Q: The target is a hydrogenase accessory protein from an unclassified Sinorhizobium, possibly just one domain, and the binder is a 69-residue minibinder.

Target sequence: MPSAVVRALSERVRLPVVDETNIDVFLASTTGEPVNAVLFFTGDPSQRPEVDDVAVILPELLRLFRGRLRGAVVRRTAEDKLKTRFNVVVMPSLVVTWRDQLVGVLGNVRDWSEYIEKIGACLAPDAPVVVPSGGPQVVMPVPAGEIVR

Starting binder: DKEKIKRLIEELIKYAYGAIKFILEIFPEEKEEGEIDEEEEERYILMLMRIKKRFFRSVEKYLRELENQ

Co-folded model of the target and the binder:
């Protein structure tokens, strides 16, 4: 089902494949690993051949941000289960996180310059965390994490 | 400033090289001489054309920014 280019991300580039069962383990920061990650939601390749254009860009983004960004591909069968959690509205999308917190979503295929600028901004130490909309507003009495993270 | 833009252009060149190389490694030489899967070849050609288009759009952006210094 995935294209040859998307399959090469796991088979040649050796990116992890994540789904609802392992994503929290992947997103957890451990000593020595970058705290930021990018998740690739691919979508249906028969509807959007430009998925391959994002797949080609992703290894180069990881090379540019080496040491600051980890990458994973979201398993196709898990995309519908995970899309609401990460505010994914359109696919393909790249989702940038800080640990398990959503930082930004880059939907559709974009030019290289836009990926560099927007992902770079997501990796800044003061990048705001995106608050999920529409859910119950549980006010955590939490300055426990830094307000900006 | 001019030095930041020059570095961005250098990274753009590395991206173009890396992306094309990735595509060529995935599109292997498995085809025997004289046999061509026209649909598969067309998909790769179209992908390369889209990469070229997006590359030049980024080049234009950075050159305009350099001009506006």
């Amino acid at each position: 089902m995935p294209s040859a280019v998307v399959r090469a991300l796991s088979e040649r580039v050796r990116l992890p494949v994540v789904d609802e069962t392992n994503i929290d383990v992947f997103l957890a920061s451990t000593t020595g690993e970058p705290v930021n990650a990018v998740l690739f939601f691919t979508g249906d390749p028969s509807q959007r051949p430009e998925v391959d254009d994002v797949a080609v860009i992703l290894p180069e983004l990881l090379r540019l941000f080496r040491g600051r960004l980890r990458g994973a591909v979201v398993r196709r069968t898990a995309e519908d289960k995970l899309k609401t959690r990460f505010n994914v509205v359109v696919m393909p999308s790249l989702v940038v996180t800080w640990r398990d917190q959503l930082v930004g979503v880059l939907g559709n295929v974009r030019d290289w310059s836009e990926y560099i600028e927007k992902i770079g901004a997501c990796l800044a130490p003061d990048a705001p965390v995106v608050v999920p909309s529409g859910g119950p507003q549980v006010v955590m009495p939490v300055p426990a994490g830094e307000i900006v993270r | 400033d001019k030095e930041k833009i020059k570095r961005l252009i250098e990274e753009l060149i590395k991206y173009a090289y890396g992306a094309i190389k990735f595509i060529l490694e995935i599109f292997p030489e498995e085809k025997e001489e004289g046999e061509i899967d026209e649909e598969e070849e067309e998909r790769y050609i179209l992908m390369l054309m889209r990469i070229k288009k997006r590359f030049f759009r980024s080049v234009e952006k950075y050159l305009r920014e350099l001009e506006n210094q």

How does the binder sit?

A: Two helices lie against the target. On the first, F22 and I26 cover a nonpolar target patch including A8 and V56, while L12 and Y15 meet target W112. On the second, R50 and R54 form salt bridges with target D53, R57 with target D111, and K61 with target E117. All structures here, and all verdicts on whether a mutation helps, harms or preserves binding, are computed rather than measured.

Q: What do E25H and R50A do to this first parent?

A: The pair is predicted to be severely damaging. E25 has a backbone hydrogen bond with target R12, and R50 pairs with target D53, which alanine cannot do. The design has no reliable pose, and either mutation could be responsible.

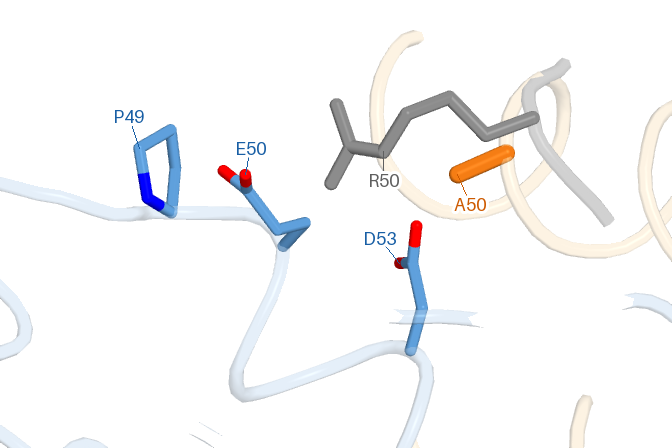
R50A overlaid on the parent's pose near target P49, E50 and D53, with the old side chain gray, the new one orange and target residues blue. Here and below, any dashes link polar atoms that lie close in one sampled model; only those that persist from model to model count as bonds in the text.

Q: And K61Y, on the second helix?

A: It is predicted to be tolerated. Tyrosine gives up the salt bridge to target E117 and rests against target S113, perhaps an even trade. The parent stays.

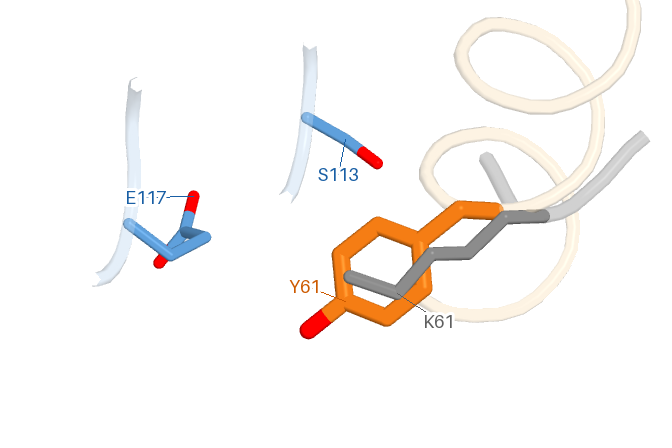
K61Y beside target S113 and E117.

Q: How about E11D with F27Y?

A: Predicted affinity is essentially unchanged, so neither is kept. The shorter aspartate only grazes target L64, where glutamate packs, and position 27 has no stable target contact with either ring.

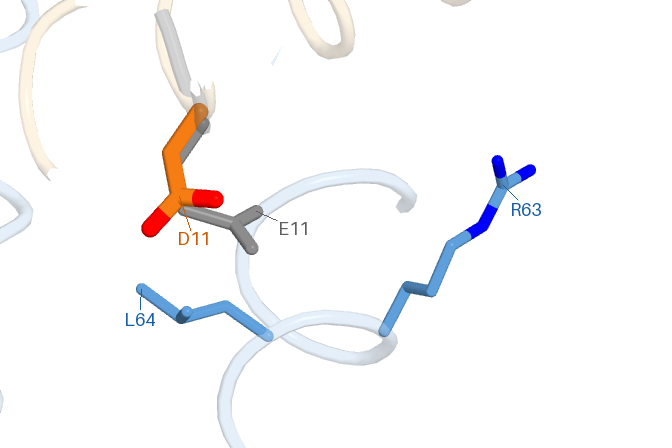
E11D near target R63 and L64.

Q: What happens with I23F and R50K?

A: Predicted affinity is far lower. F23 keeps isoleucine's contact with target V56 and adds V5. K50 still lies against target D53 but loses the salt bridge. Arginine's longer, forked tip may suit that aspartate better, though the bulkier F23 could also cost something.

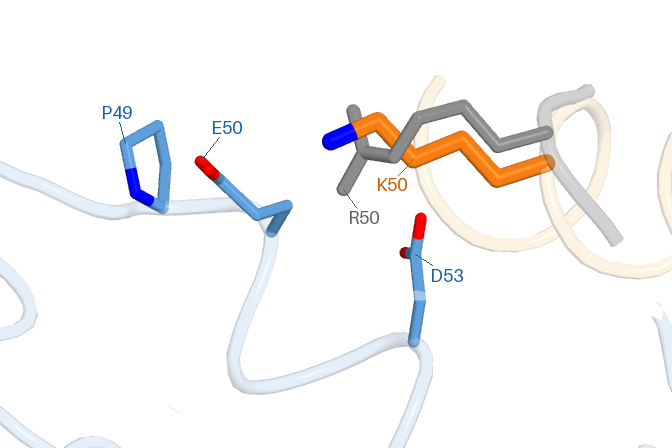
R50K with target P49, E50 and D53.

Q: What about M47L and R54Y?

A: Together they are predicted to be strongly advantageous, and this design becomes the parent. Position 47 moves from target V5 and D52 to D52, D53 and V56. Y54 replaces arginine's salt bridge to target D53 with a hydrogen bond, still packs against V109, and gains a backbone-to-backbone hydrogen bond with target W112. Binder I51 also picks up target D53 and I57. The helix probably seats more snugly, but the credit belongs to the pair.

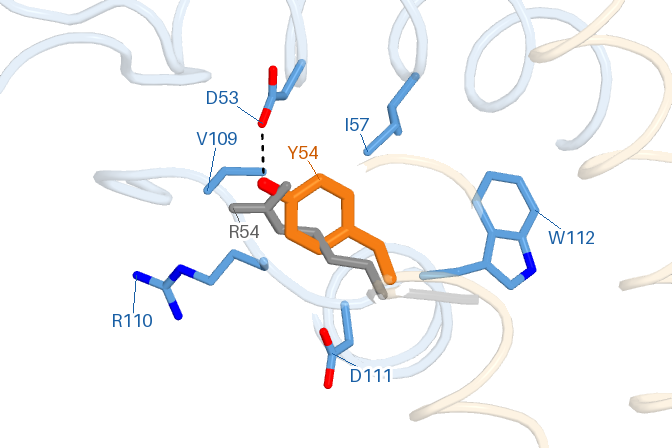
R54Y among target D53, I57, V109, R110, D111 and W112.

Q: From that parent, how do R50L and Y54W fare?

A: They are predicted to be very damaging. No dependable pose emerges. Leucine cannot form R50's salt bridge, and tryptophan is larger than tyrosine and lacks its hydroxyl, so both polar links to target D53 are plausibly at risk.

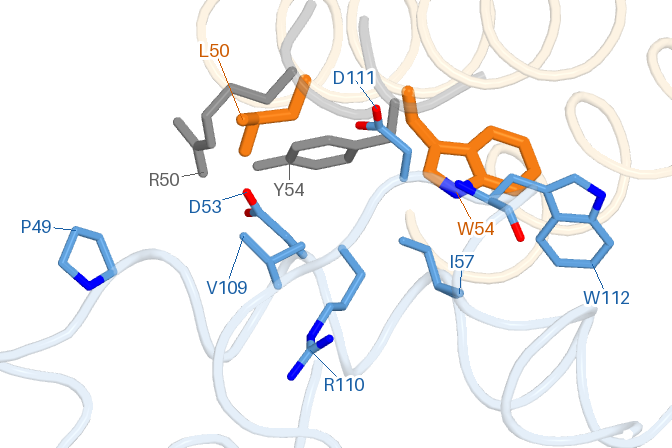
Y54W and R50L overlaid on the parent's pose, with target P49, D53, I57 and W112 among the residues drawn.

Q: What does E30Q do?

A: The mutation is predicted to be tolerated, and is not kept. E30 has no consistent target contact and glutamine merely brushes target A4, so the charge seems to matter little here.

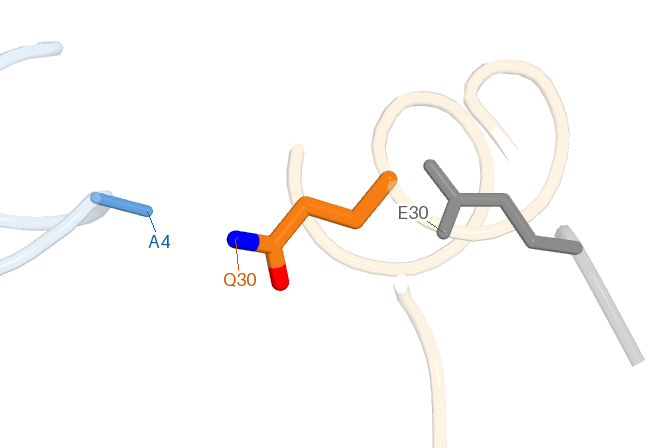
E30Q near target A4, with the old binder overlaid on the new pose.

Q: And L47M with R57K?

A: Predicted affinity is lower. Methionine returns to target V5 and D52, giving up D53 and V56. K57 stays against target D111 without arginine's salt bridge. Either loss could explain the drop.

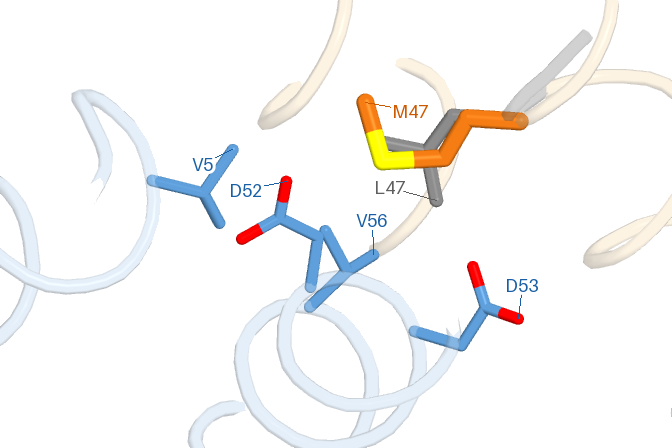
L47M with target V5, D52, D53 and V56.

Q: How does G18K compare?

A: Predicted affinity holds about level, and the parent stands. Glycine hardly reaches target E60 and R63. Lysine packs against E60 but brings its positive charge near R63, so the effects may cancel.

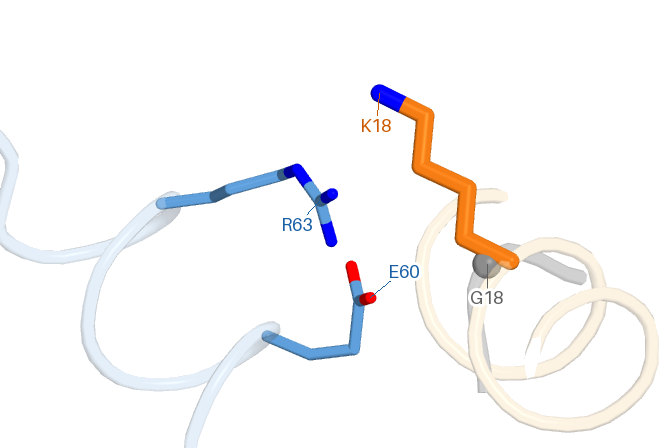
G18K beside target E60 and R63.

Q: What about E25H with R57F?

A: This combination is predicted to be damaging. Position 25 only skims target R12 with either residue, whereas F57 loses the salt bridge and most of the packing with target D111. That points toward position 57, without isolating it.

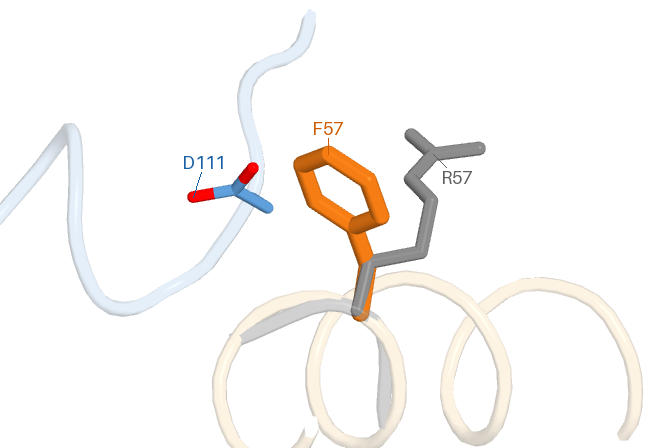
R57F next to target D111.

Q: And F22L with L47N?

A: Predicted affinity is much lower. In the parent, F22 spans target A8, L9, V13, V56 and P59, and L47 covers target D52, D53 and V56. A smaller side chain at 22 and a polar one at 47 probably weaken this packing, but the pose is too uncertain to tell.

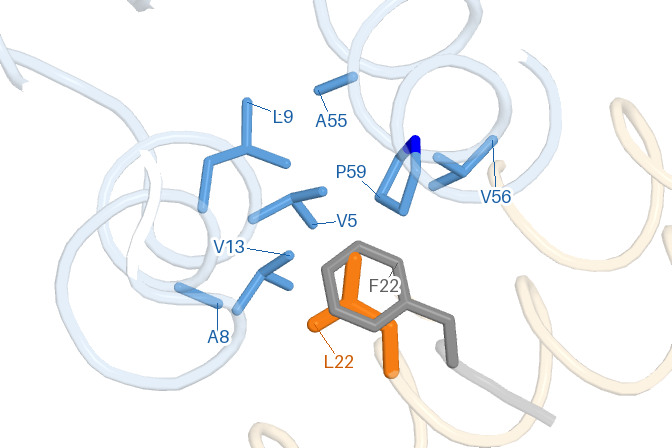
F22L with target V5, A8, L9, V13, A55, V56 and P59.

Q: What comes of I26G and F55D?

A: They are predicted to be highly damaging. Glycine removes the side chain covering target A4, V5 and A8, and aspartate puts a charge where F55 packs against target W112. Both plausibly remove nonpolar contact, though there is no trustworthy pose to confirm it.

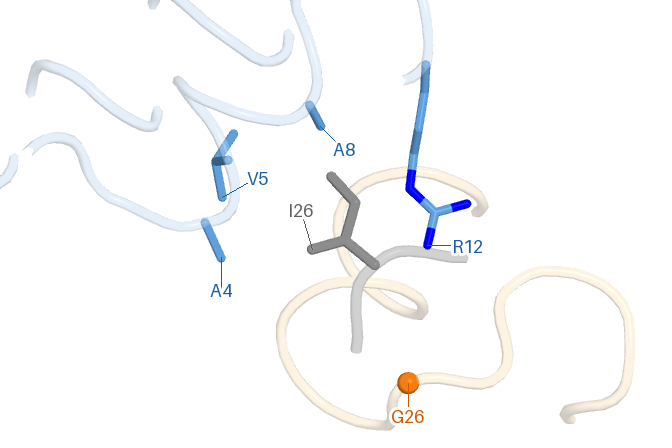
I26G overlaid on the parent's pose near target A4, V5, A8 and R12.

Q: How about F22Y and S58L?

A: Predicted affinity ends up far lower. Y22 hydrogen-bonds to the backbone of target V5 and L9 but no longer packs on L9 or P59. L58 touches target W112 and S113, yet forfeits serine's hydrogen bonds to both. Binder L12 also loses target W112, suggesting that one or both larger side chains disturb the fit.

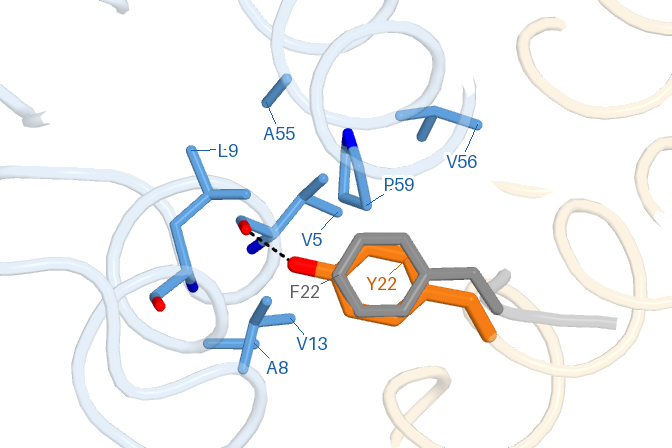
F22Y with target V5, A8, L9, V13, A55, V56 and P59.

Q: What does P28N do?

A: It is predicted to be advantageous, and this design becomes the parent. Neither residue makes a lasting target contact, so contacts do not explain the gain. Removing proline might ease the first helix's backbone, but that is conjecture.

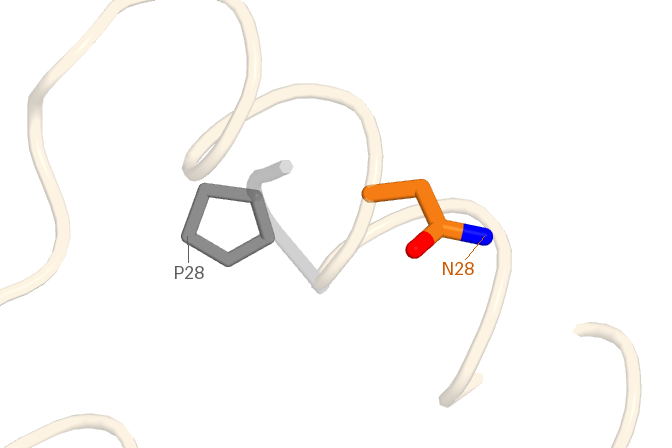
P28N, with no target residue close enough to be drawn.

Q: And Y62W on that parent?

A: The larger ring is predicted to be tolerated. It extends tyrosine's contact with target S113 to W112 and I116, but the added packing brings no clear benefit and is not carried forward.

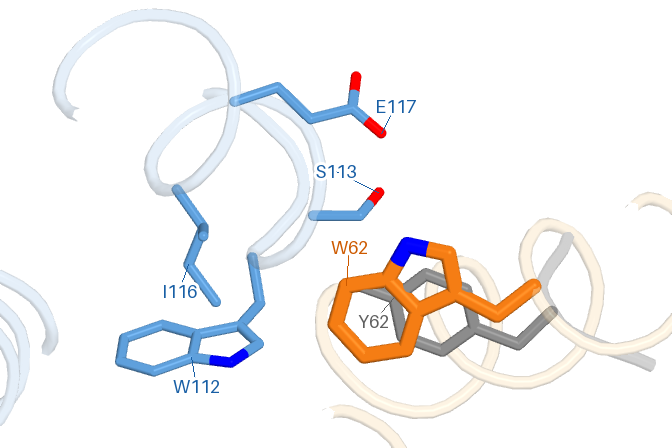
Y62W near target W112, S113, I116 and E117.

Q: What about E30Q with M49K?

A: Predicted affinity barely moves, so neither is retained. Q30 settles against target A4, where glutamate only grazes A4 and R7. Position 49 has no regular target contact as methionine or lysine.

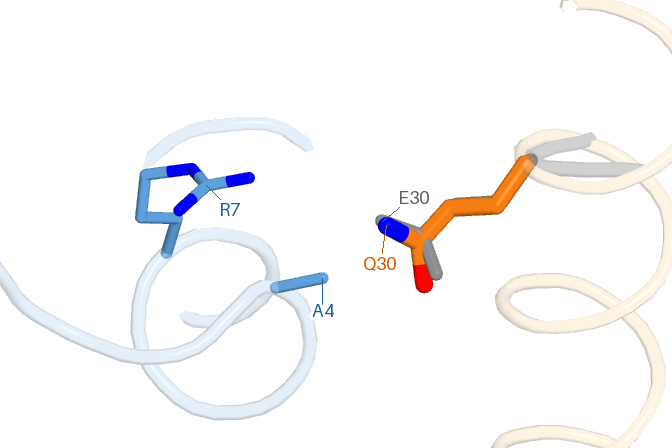
E30Q near target A4 and R7.

Q: Which design is best overall?

A: The one carrying M47L, R54Y and P28N, with a confidently modelled interface and far higher predicted affinity than the start.

Final binder: DKEKIKRLIEELIKYAYGAIKFILEIFNEEKEEGEIDEEEEERYILLLMRIKKYFFRSVEKYLRELENQ

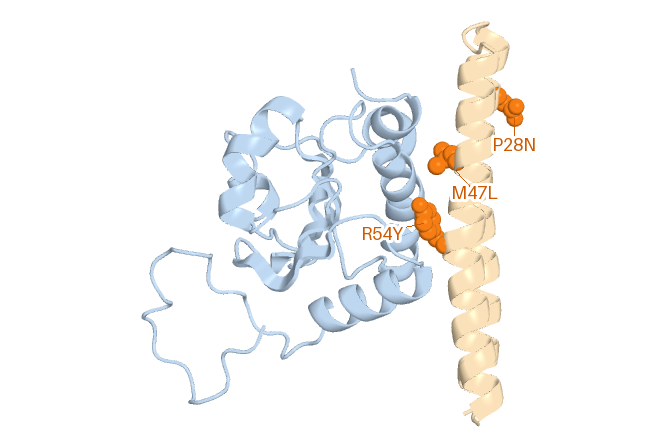
The whole final complex, with the target pale blue, the binder pale orange and side chains that differ from the start as orange spheres.

Q: What does this target want from a binder?

A: The predictions favor nonpolar cover with well-placed polar partners. Binder F22, I23 and I26 cover the target patch around A8 and V56, while L12, Y15 and F55 pack against target W112. Around target D53, the favored binder residues are leucine at 47, arginine at 50 and tyrosine at 54. Binder R57 pairs with target D111, and the small, polar S58 hydrogen-bonds to target W112 and S113. Away from the contacts, asparagine is preferred to proline at binder position 28.

The predictions disfavor replacing R50 or R57, even with lysine, shrinking the nonpolar side chains or making them polar, and enlarging Y54 or S58. Those warnings all come from paired mutations, so each position's share is uncertain. Binder positions 11, 18, 27, 30, 49, 61 and 62 accept the changes tried, with no clear predicted gain.